A phenylalanine, flanked by leucines on neighbouring helices, gives this site on the bacterial transcriptional regulator MraZ its greasy centre.

The target's sequence: MFIGTYYHSLDEKHRVAIPKSFRTELTPGSVITYGLDGCLFLFPSDSWNRLVEKLQTLPLTSKPARDFLRLLTYHASLVDADQLGRTLLPANLLELAHLTKEIVFAGALSRVEIWDKTRYHTYVESLSSQAGELEEALSELGI

The starting binder, a 63-residue miniprotein: SPLTEEELEEAMREIRADAAEFAEALREQSEEKGGSDEDEEFNALIVAMFIEFMREQLRRRQQ

This is the structural model for those sequences.
């Protein structure tokens, strides 16, 4: 189970330290690929294997399923942490998620999300704005 | 070269149709194995990722 947010920096060789609290749960065979909303997903090996198995057992005549599986695996990068707990982020993943120097690792229970820090905070600010709009609307109704 | 607005709309319709077919295939697979709420949430994630990947291919064409 992955919980919490951690702030790390990408080095000049495009490596980033994986948070220590997440490393103990990331077994060999964990994978990073393109995710949703402009972030990357880091799947532990069992979640990744489940995803791939579901796609591989669909009918071979499903061209969209074959194309998706190919693109998913084409973008995929195995987590191969060095002695300092750093993993390389390939250039295509950096481009897809618009990653710059400052990186956020956010726990999403069964997976980890990897965000550009500026984009992450824009997203978080939008959630606070939505909550404030709801609170103001309720106040206008006298609740 | 960039797609026209009409070509982009057609491509998005095709992606949505493919996503619907894909979602149905995943649903049928899950029902065969006695599907659960966790399976439904995981399948929804897979379909969302499919749509996002296909949209990204269109974005690369648009430059």
């Amino acid at each position: 189970m992955f919980i919490g947010t951690y702030y790390h920096s990408l080095d000049e060789k495009h490596r980033v330290a994986i948070p220590k609290s997440f490393r103990t749960e990331l077994t060999p065979g964990s994978v990073i690929t393109y995710g949703l909303d402009g972030c990357l997903f880091l799947f532990p090996s069992d979640s990744w294997n489940r995803l791939v198995e579901k796609l591989q057992t669909l009918p071979l005549t499903s061209k969209p399923a074959r194309d998706f599986l190919r693109l998913l695996t084409y973008h995929a990068s195995l987590v191969d942490a060095d002695q300092l707990g750093r993993t390389l982020l390939p250039a295509n993943l950096l481009e897809l998620a618009h990653l710059t120097k400052e990186i956020v690792f956010a726990g999403a229970l069964s997976r980890v999300e990897i965000w550009d820090k500026t984009r992450y905070h824009t997203y978080v600010e939008s959630l606070s704005s939505q909550a404030g709009e709801l609170e103001e609307a309720l106040s206008e109704l006298g609740i | 070269s960039p797609l026209t607005e009409e070509e982009l709309e057609e491509a998005m319709r095709e992606i949505r149709a493919d996503a619907a077919e894909f979602a149905e295939a995943l649903r049928e697979q899950s029902e065969e194995k006695g599907g659960s709420d966790e399976d439904e949430e995981f399948n929804a994630l897979i379909v969302a990722m499919f749509i996002e990947f296909m949209r990204e291919q269109l974005r690369r064409r648009q430059q």

That phenylalanine is the target's Phe68, and the binder's second helix covers it with Ile46, Met49, Phe50, Phe53 and Met54. Nearby, the target's Arg50 and Lys54 offer positive charge. Each mutant below edits the binder, starting from the running best. All structures and effects are predictions from models, and none has been checked by experiment.

## Positions 22 and 57

What does Phe22→Arg/Gln57→Arg do, with an arginine on each helix? Predicted affinity falls, so the starting design remains the running best. Phe22 lies against the target's Leu58 and Ala65, whereas Arg22 hydrogen-bonds to its Ser62. Arg57 trades the target's Leu71 for a salt bridge with Asp67, but also approaches positive Lys63. Lost nonpolar contact and repulsion could both contribute.

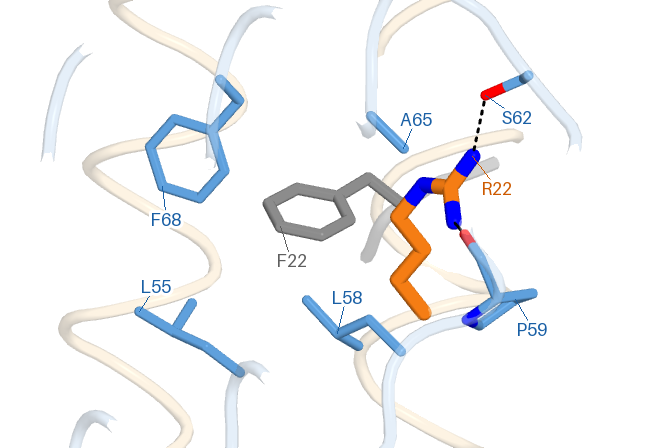
Phe22→Arg, with the old side chain gray, the new one orange, and target residues including Leu58, Ser62 and Ala65 blue. The close-ups each come from a single predicted structure, whose polar contacts are dashed; the description keeps to bonds found in a majority of the models.

## Position 18

Does removing a first-helix charge with Asp18→Asn matter? Predicted affinity holds about level, and the edit is dropped. Both side chains rest against the target's Pro64, a contact that needs no charge.

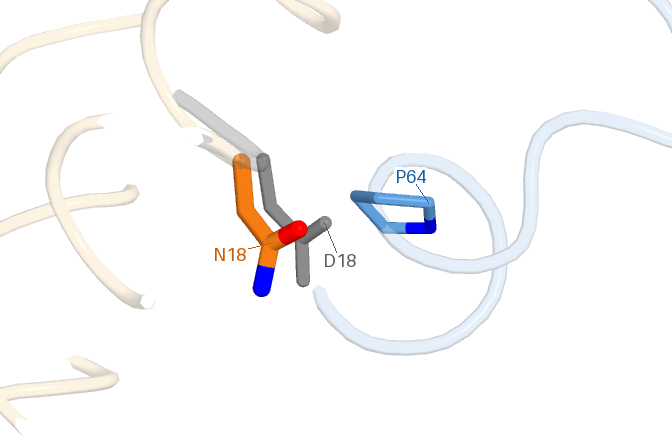
Asp18→Asn beside the target's Pro64.

## Positions 52 and 55

And removing two second-helix charges, with Glu52→Gln/Arg55→Leu? Predicted affinity rises, making this the running best. Gln52 keeps glutamate's contact with the target's Leu36 and adds hydrogen bonds to the backbone of Gly35 and Asp37. An amide can donate hydrogen bonds where a carboxylate cannot, which may explain the gain. Binder position 55 makes no lasting contact before or after, but its contribution cannot be separated out.

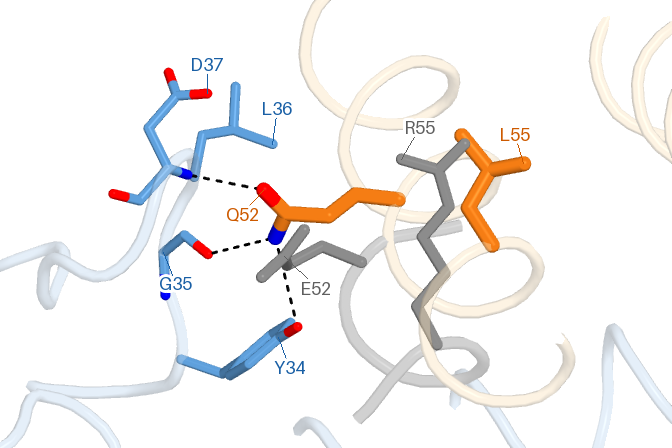
Glu52→Gln/Arg55→Leu with the target's Tyr34, Gly35, Leu36 and Asp37.

## Position 33

What comes of exchanging positive side chains on the first helix, Lys33→Arg? Predicted affinity hardly moves, so lysine stays. Either residue forms a salt bridge with the target's Glu53, and arginine's extra hydrogen bond to Thr57 brings no evident benefit.

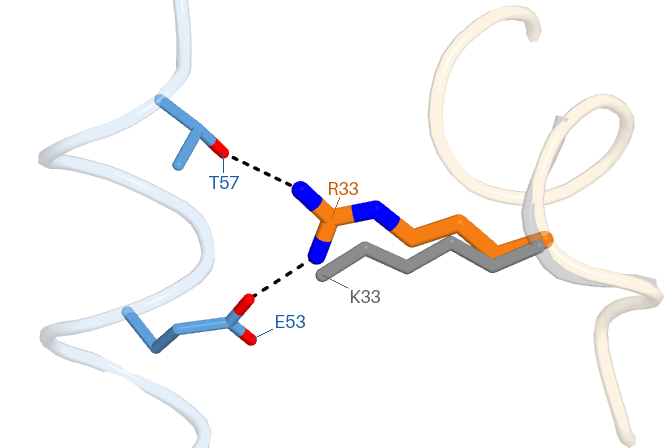
Lys33→Arg near the target's Glu53 and Thr57.

## Position 44

How does an added acid on the second helix, Ala44→Asp, fare? It leaves predicted affinity much the same and is not kept. Neither residue is in sustained contact with the target, so the charge presumably has little to act on.

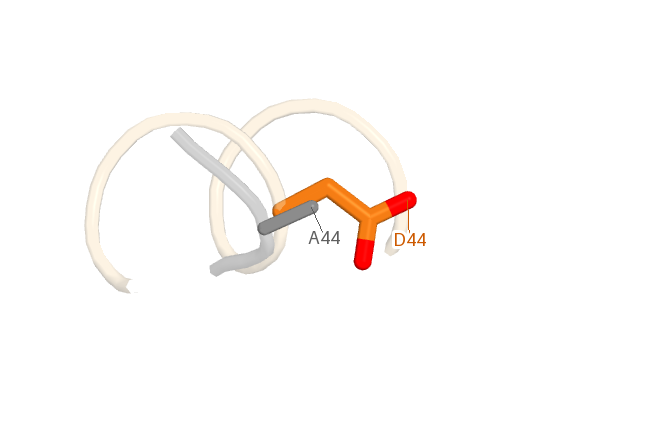
Ala44→Asp, with no target residue near enough to draw.

## Position 25

What if the first helix gains a ring, through Ala25→Phe? Predicted affinity falls sharply, and alanine stays. Alanine only grazes the target's Leu58, while phenylalanine presses against Thr57, Leu58 and Pro59. Its binder neighbours pay, however: Phe22 loses the target's Ala65, Leu26 loses Leu58, and Gln29 loses its hydrogen bond to the Lys54 backbone. The ring probably crowds the helix out of its close fit.

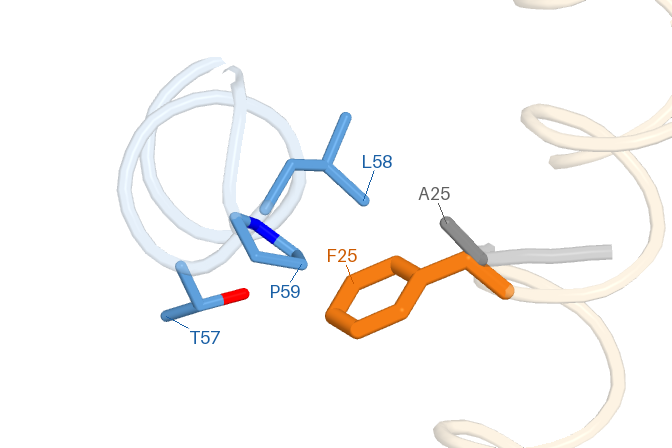
Ala25→Phe beside the target's Thr57, Leu58 and Pro59.

## Positions 42 and 48

How does the second helix take Phe42→Leu/Ala48→Lys? With predicted affinity essentially unchanged, neither edit is carried forward. Leucine meets the target's Arg50, Leu51 and Lys54 just as the ring does, and Lys48 keeps alanine's contact with the target's Leu36. Binder position 42 apparently need not be aromatic.

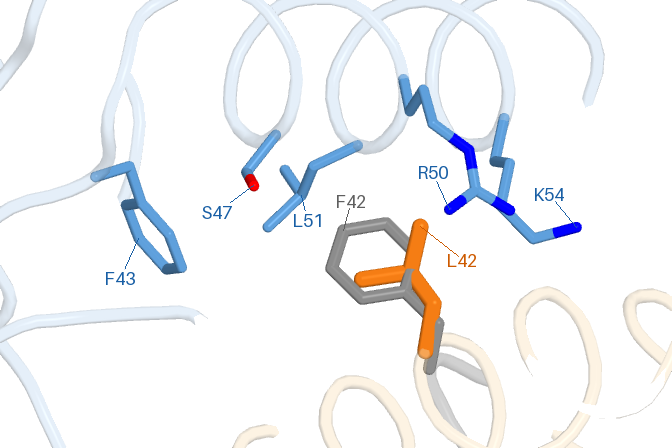
Phe42→Leu among the target's Arg50, Leu51 and Lys54.

## Position 18 with a ring

What about Asp18→Tyr? Predicted affinity stays about where it is, and so aspartate remains. Tyrosine turns a glancing touch on the target's Pro64 into fuller contact. Meanwhile, the binder's Phe22 gains the target's Pro59 but loses Phe68, and binder Gln29 rearranges its contacts, so gains and losses may cancel.

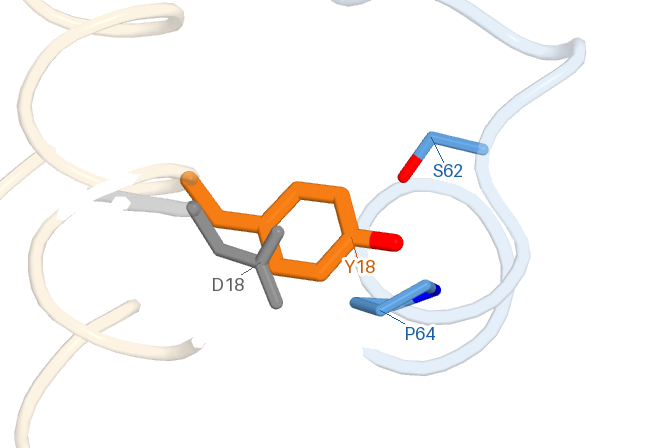
Asp18→Tyr near the target's Ser62 and Pro64.

## Positions 25 and 43

Where does a tyrosine on each helix, Ala25→Tyr/Asn43→Tyr, lead? To a steep fall in predicted affinity, and both are discarded. Tyr25 covers the target's Thr57, Leu58 and Pro59 and hydrogen-bonds to the Thr57 backbone, yet the binder's Leu26 and Gln29 again lose contacts. Tyr43 leans on the target's Lys54 without asparagine's hydrogen bond. Either edit may hurt, though the resemblance to Ala25→Phe suggests crowding at position 25.

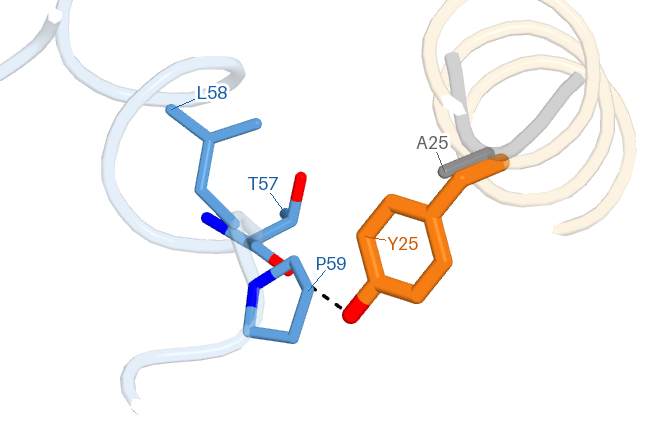
Ala25→Tyr with the target's Thr57, Leu58 and Pro59.

## Positions 42 and 52

What do two hydroxyls, Phe42→Tyr/Gln52→Ser, bring? Predicted affinity falls, and the running best stands. Tyr42 hydrogen-bonds to the target's Ser47 but leaves Leu51. Ser52 scarcely reaches the target's Leu36 and lacks glutamine's backbone bonds to Gly35 and Asp37. Serine may simply be too short, though the tyrosine could share the blame.

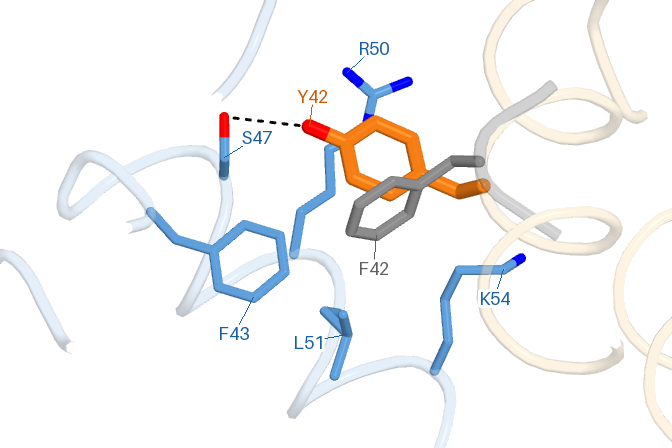
Phe42→Tyr among the target's Ser47, Arg50, Leu51 and Lys54.

## Position 39

Does lengthening a second-helix acid, Asp39→Glu, make a difference? Predicted affinity is little altered, and aspartate is retained. Aspartate forms salt bridges with the target's Arg50 and Lys54, while glutamate pairs only with Lys54 and lies along it. That arrangement seems to serve about as well.

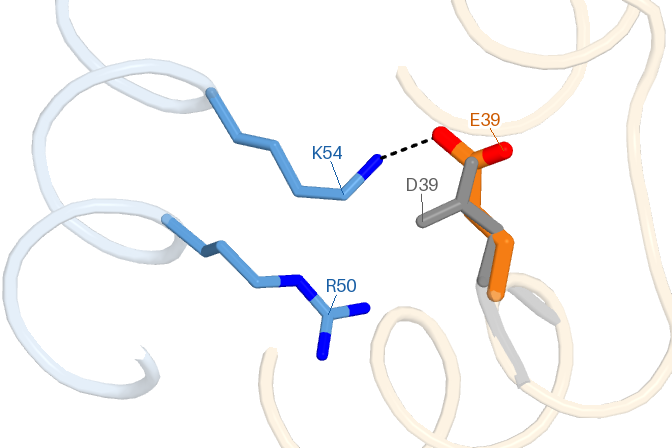
Asp39→Glu beside the target's Arg50 and Lys54.

## Positions 45 and 53

What follows from Leu45→Tyr/Phe53→Tyr on the second helix? Predicted affinity falls, so both are set aside. Leu45 nestles against the target's Phe41, Phe43 and Arg111, whereas Tyr45 only brushes Ser110 and Arg111. Tyr53 keeps the target's Phe68 and Leu71, reaches further nonpolar residues and hydrogen-bonds to the Tyr34 backbone. But the binder shifts, losing salt bridges to the target's Glu53 and Arg50. Those losses may outweigh the local gains, though neither edit is tested alone.

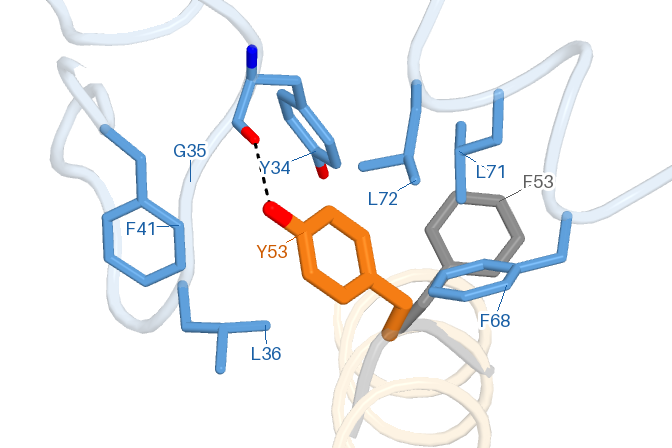
Phe53→Tyr near the target's Tyr34, Phe68 and Leu71, with the old binder laid onto the new pose.

## Position 45

And a charge in place of that leucine, Leu45→Glu? Predicted affinity rises, and this mutant becomes the running best. Glu45 gives up leucine's partners, touches the target's Leu109 and hydrogen-bonds to both the backbone and side chain of Ser110. A carboxylate is a good acceptor for backbone amides and hydroxyls, which plausibly suits this loop. The binder also shifts: its Glu21 gains a hydrogen bond to the target's Thr61 and its Met49 reaches Arg111, although its Gln52 loses the bond to Gly35.

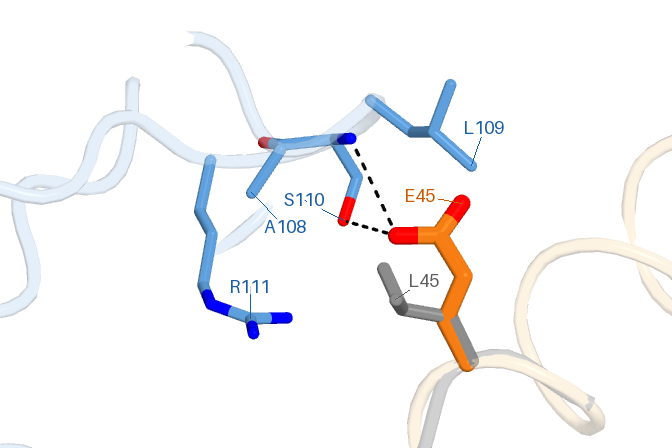
Leu45→Glu beside the target's Leu109, Ser110 and Arg111, with the old binder laid onto the new pose.

## Position 18 in the shifted pose

How does Asp18→Asn behave in this setting? Predicted affinity is again roughly flat, and the edit is left out. Both residues merely skim the target's Ser62 and Pro64, consistent with a peripheral position.

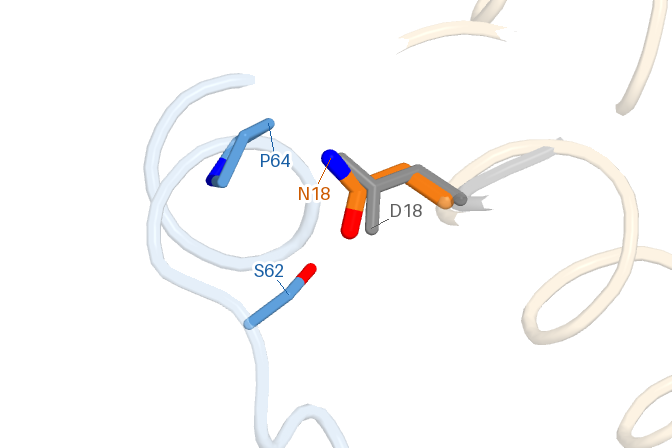
Asp18→Asn near the target's Ser62 and Pro64.

## Position 22

What happens when a ring becomes a flexible chain, Phe22→Met? There is no real change in predicted affinity, and phenylalanine stays. The ring contacts the target's Leu55, Leu58, Ala65 and Phe68, while methionine keeps only Ala65. The binder's Ile46 picks up the target's Lys54, but the contacts do not fully explain this tolerance.

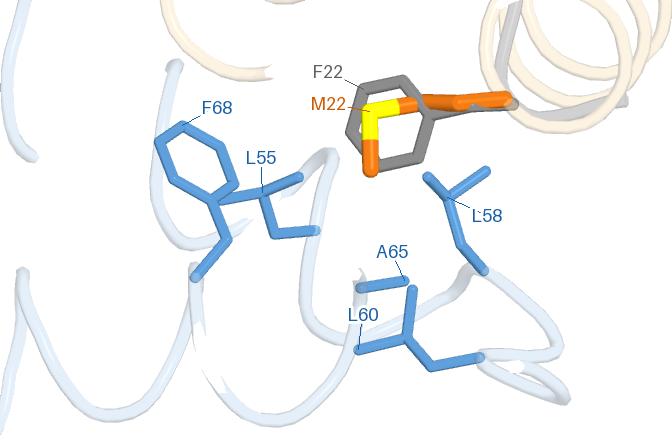
Phe22→Met among the target's Leu55, Leu58, Ala65 and Phe68.

## Position 39 with an amide

What is the effect of Asp39→Gln? Predicted affinity falls, and aspartate keeps its place. The salt bridges to the target's Arg50 and Lys54 vanish, and glutamine finds no lasting partner. Since the similarly sized glutamate is tolerated in the earlier pose, the missing charge is the likely cause.

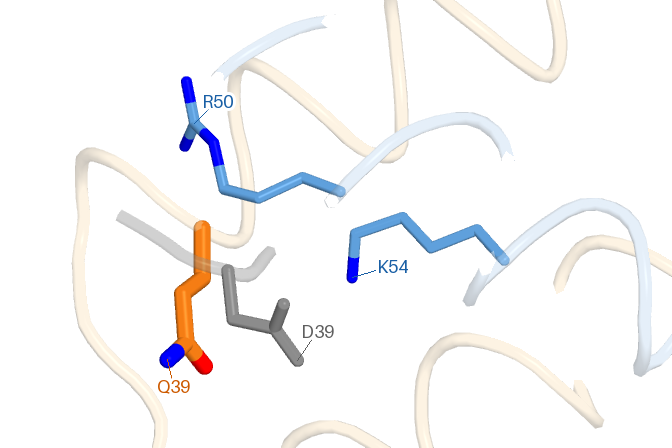
Asp39→Gln beside the target's Arg50 and Lys54.

## What MraZ asks of a binder

The best design overall carries Leu45→Glu/Glu52→Gln/Arg55→Leu. Its predicted affinity is far above the start's, and its interface is modelled with confidence.

Its sequence: SPLTEEELEEAMREIRADAAEFAEALREQSEEKGGSDEDEEFNAEIVAMFIQFMLEQLRRRQQ

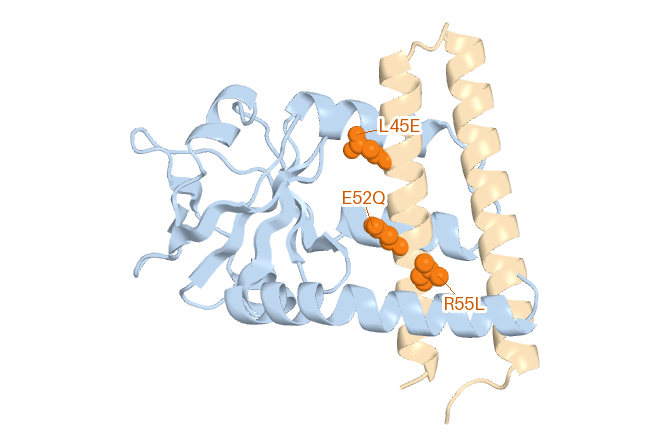
The whole final complex, with the target pale blue, the binder pale orange and the side chains that differ from the start as orange spheres.

The predictions favor a nonpolar core, with the binder's Phe22, Met49, Phe50 and Phe53 around the target's Phe68, and the binder's Leu26, Phe42 and Ile46 along the target's stretch from Leu51 to Leu58. Methionine appears acceptable at binder position 22, and leucine at 42.

Around that core, they favor matched polar groups on the binder: an acid at 39 for the target's Arg50 and Lys54, and glutamate at 45 for its Ser110. The binder's Glu21, Gln29, Lys33 and Asn43 add further polar links. Glutamine at 52 is favored together with leucine at 55, though neither is tested alone or is a main contact in the final pose. Binder positions 18 and 44 seem indifferent to the edits tried.

The predictions argue against neutralizing position 39 and, less certainly because the edits come in pairs, against arginines at 22 and 57, tyrosines at 45 and 53, or tyrosine at 42 with serine at 52. Above all, they favor keeping position 25 small, since a ring there appears to gain its contacts at its neighbours' expense.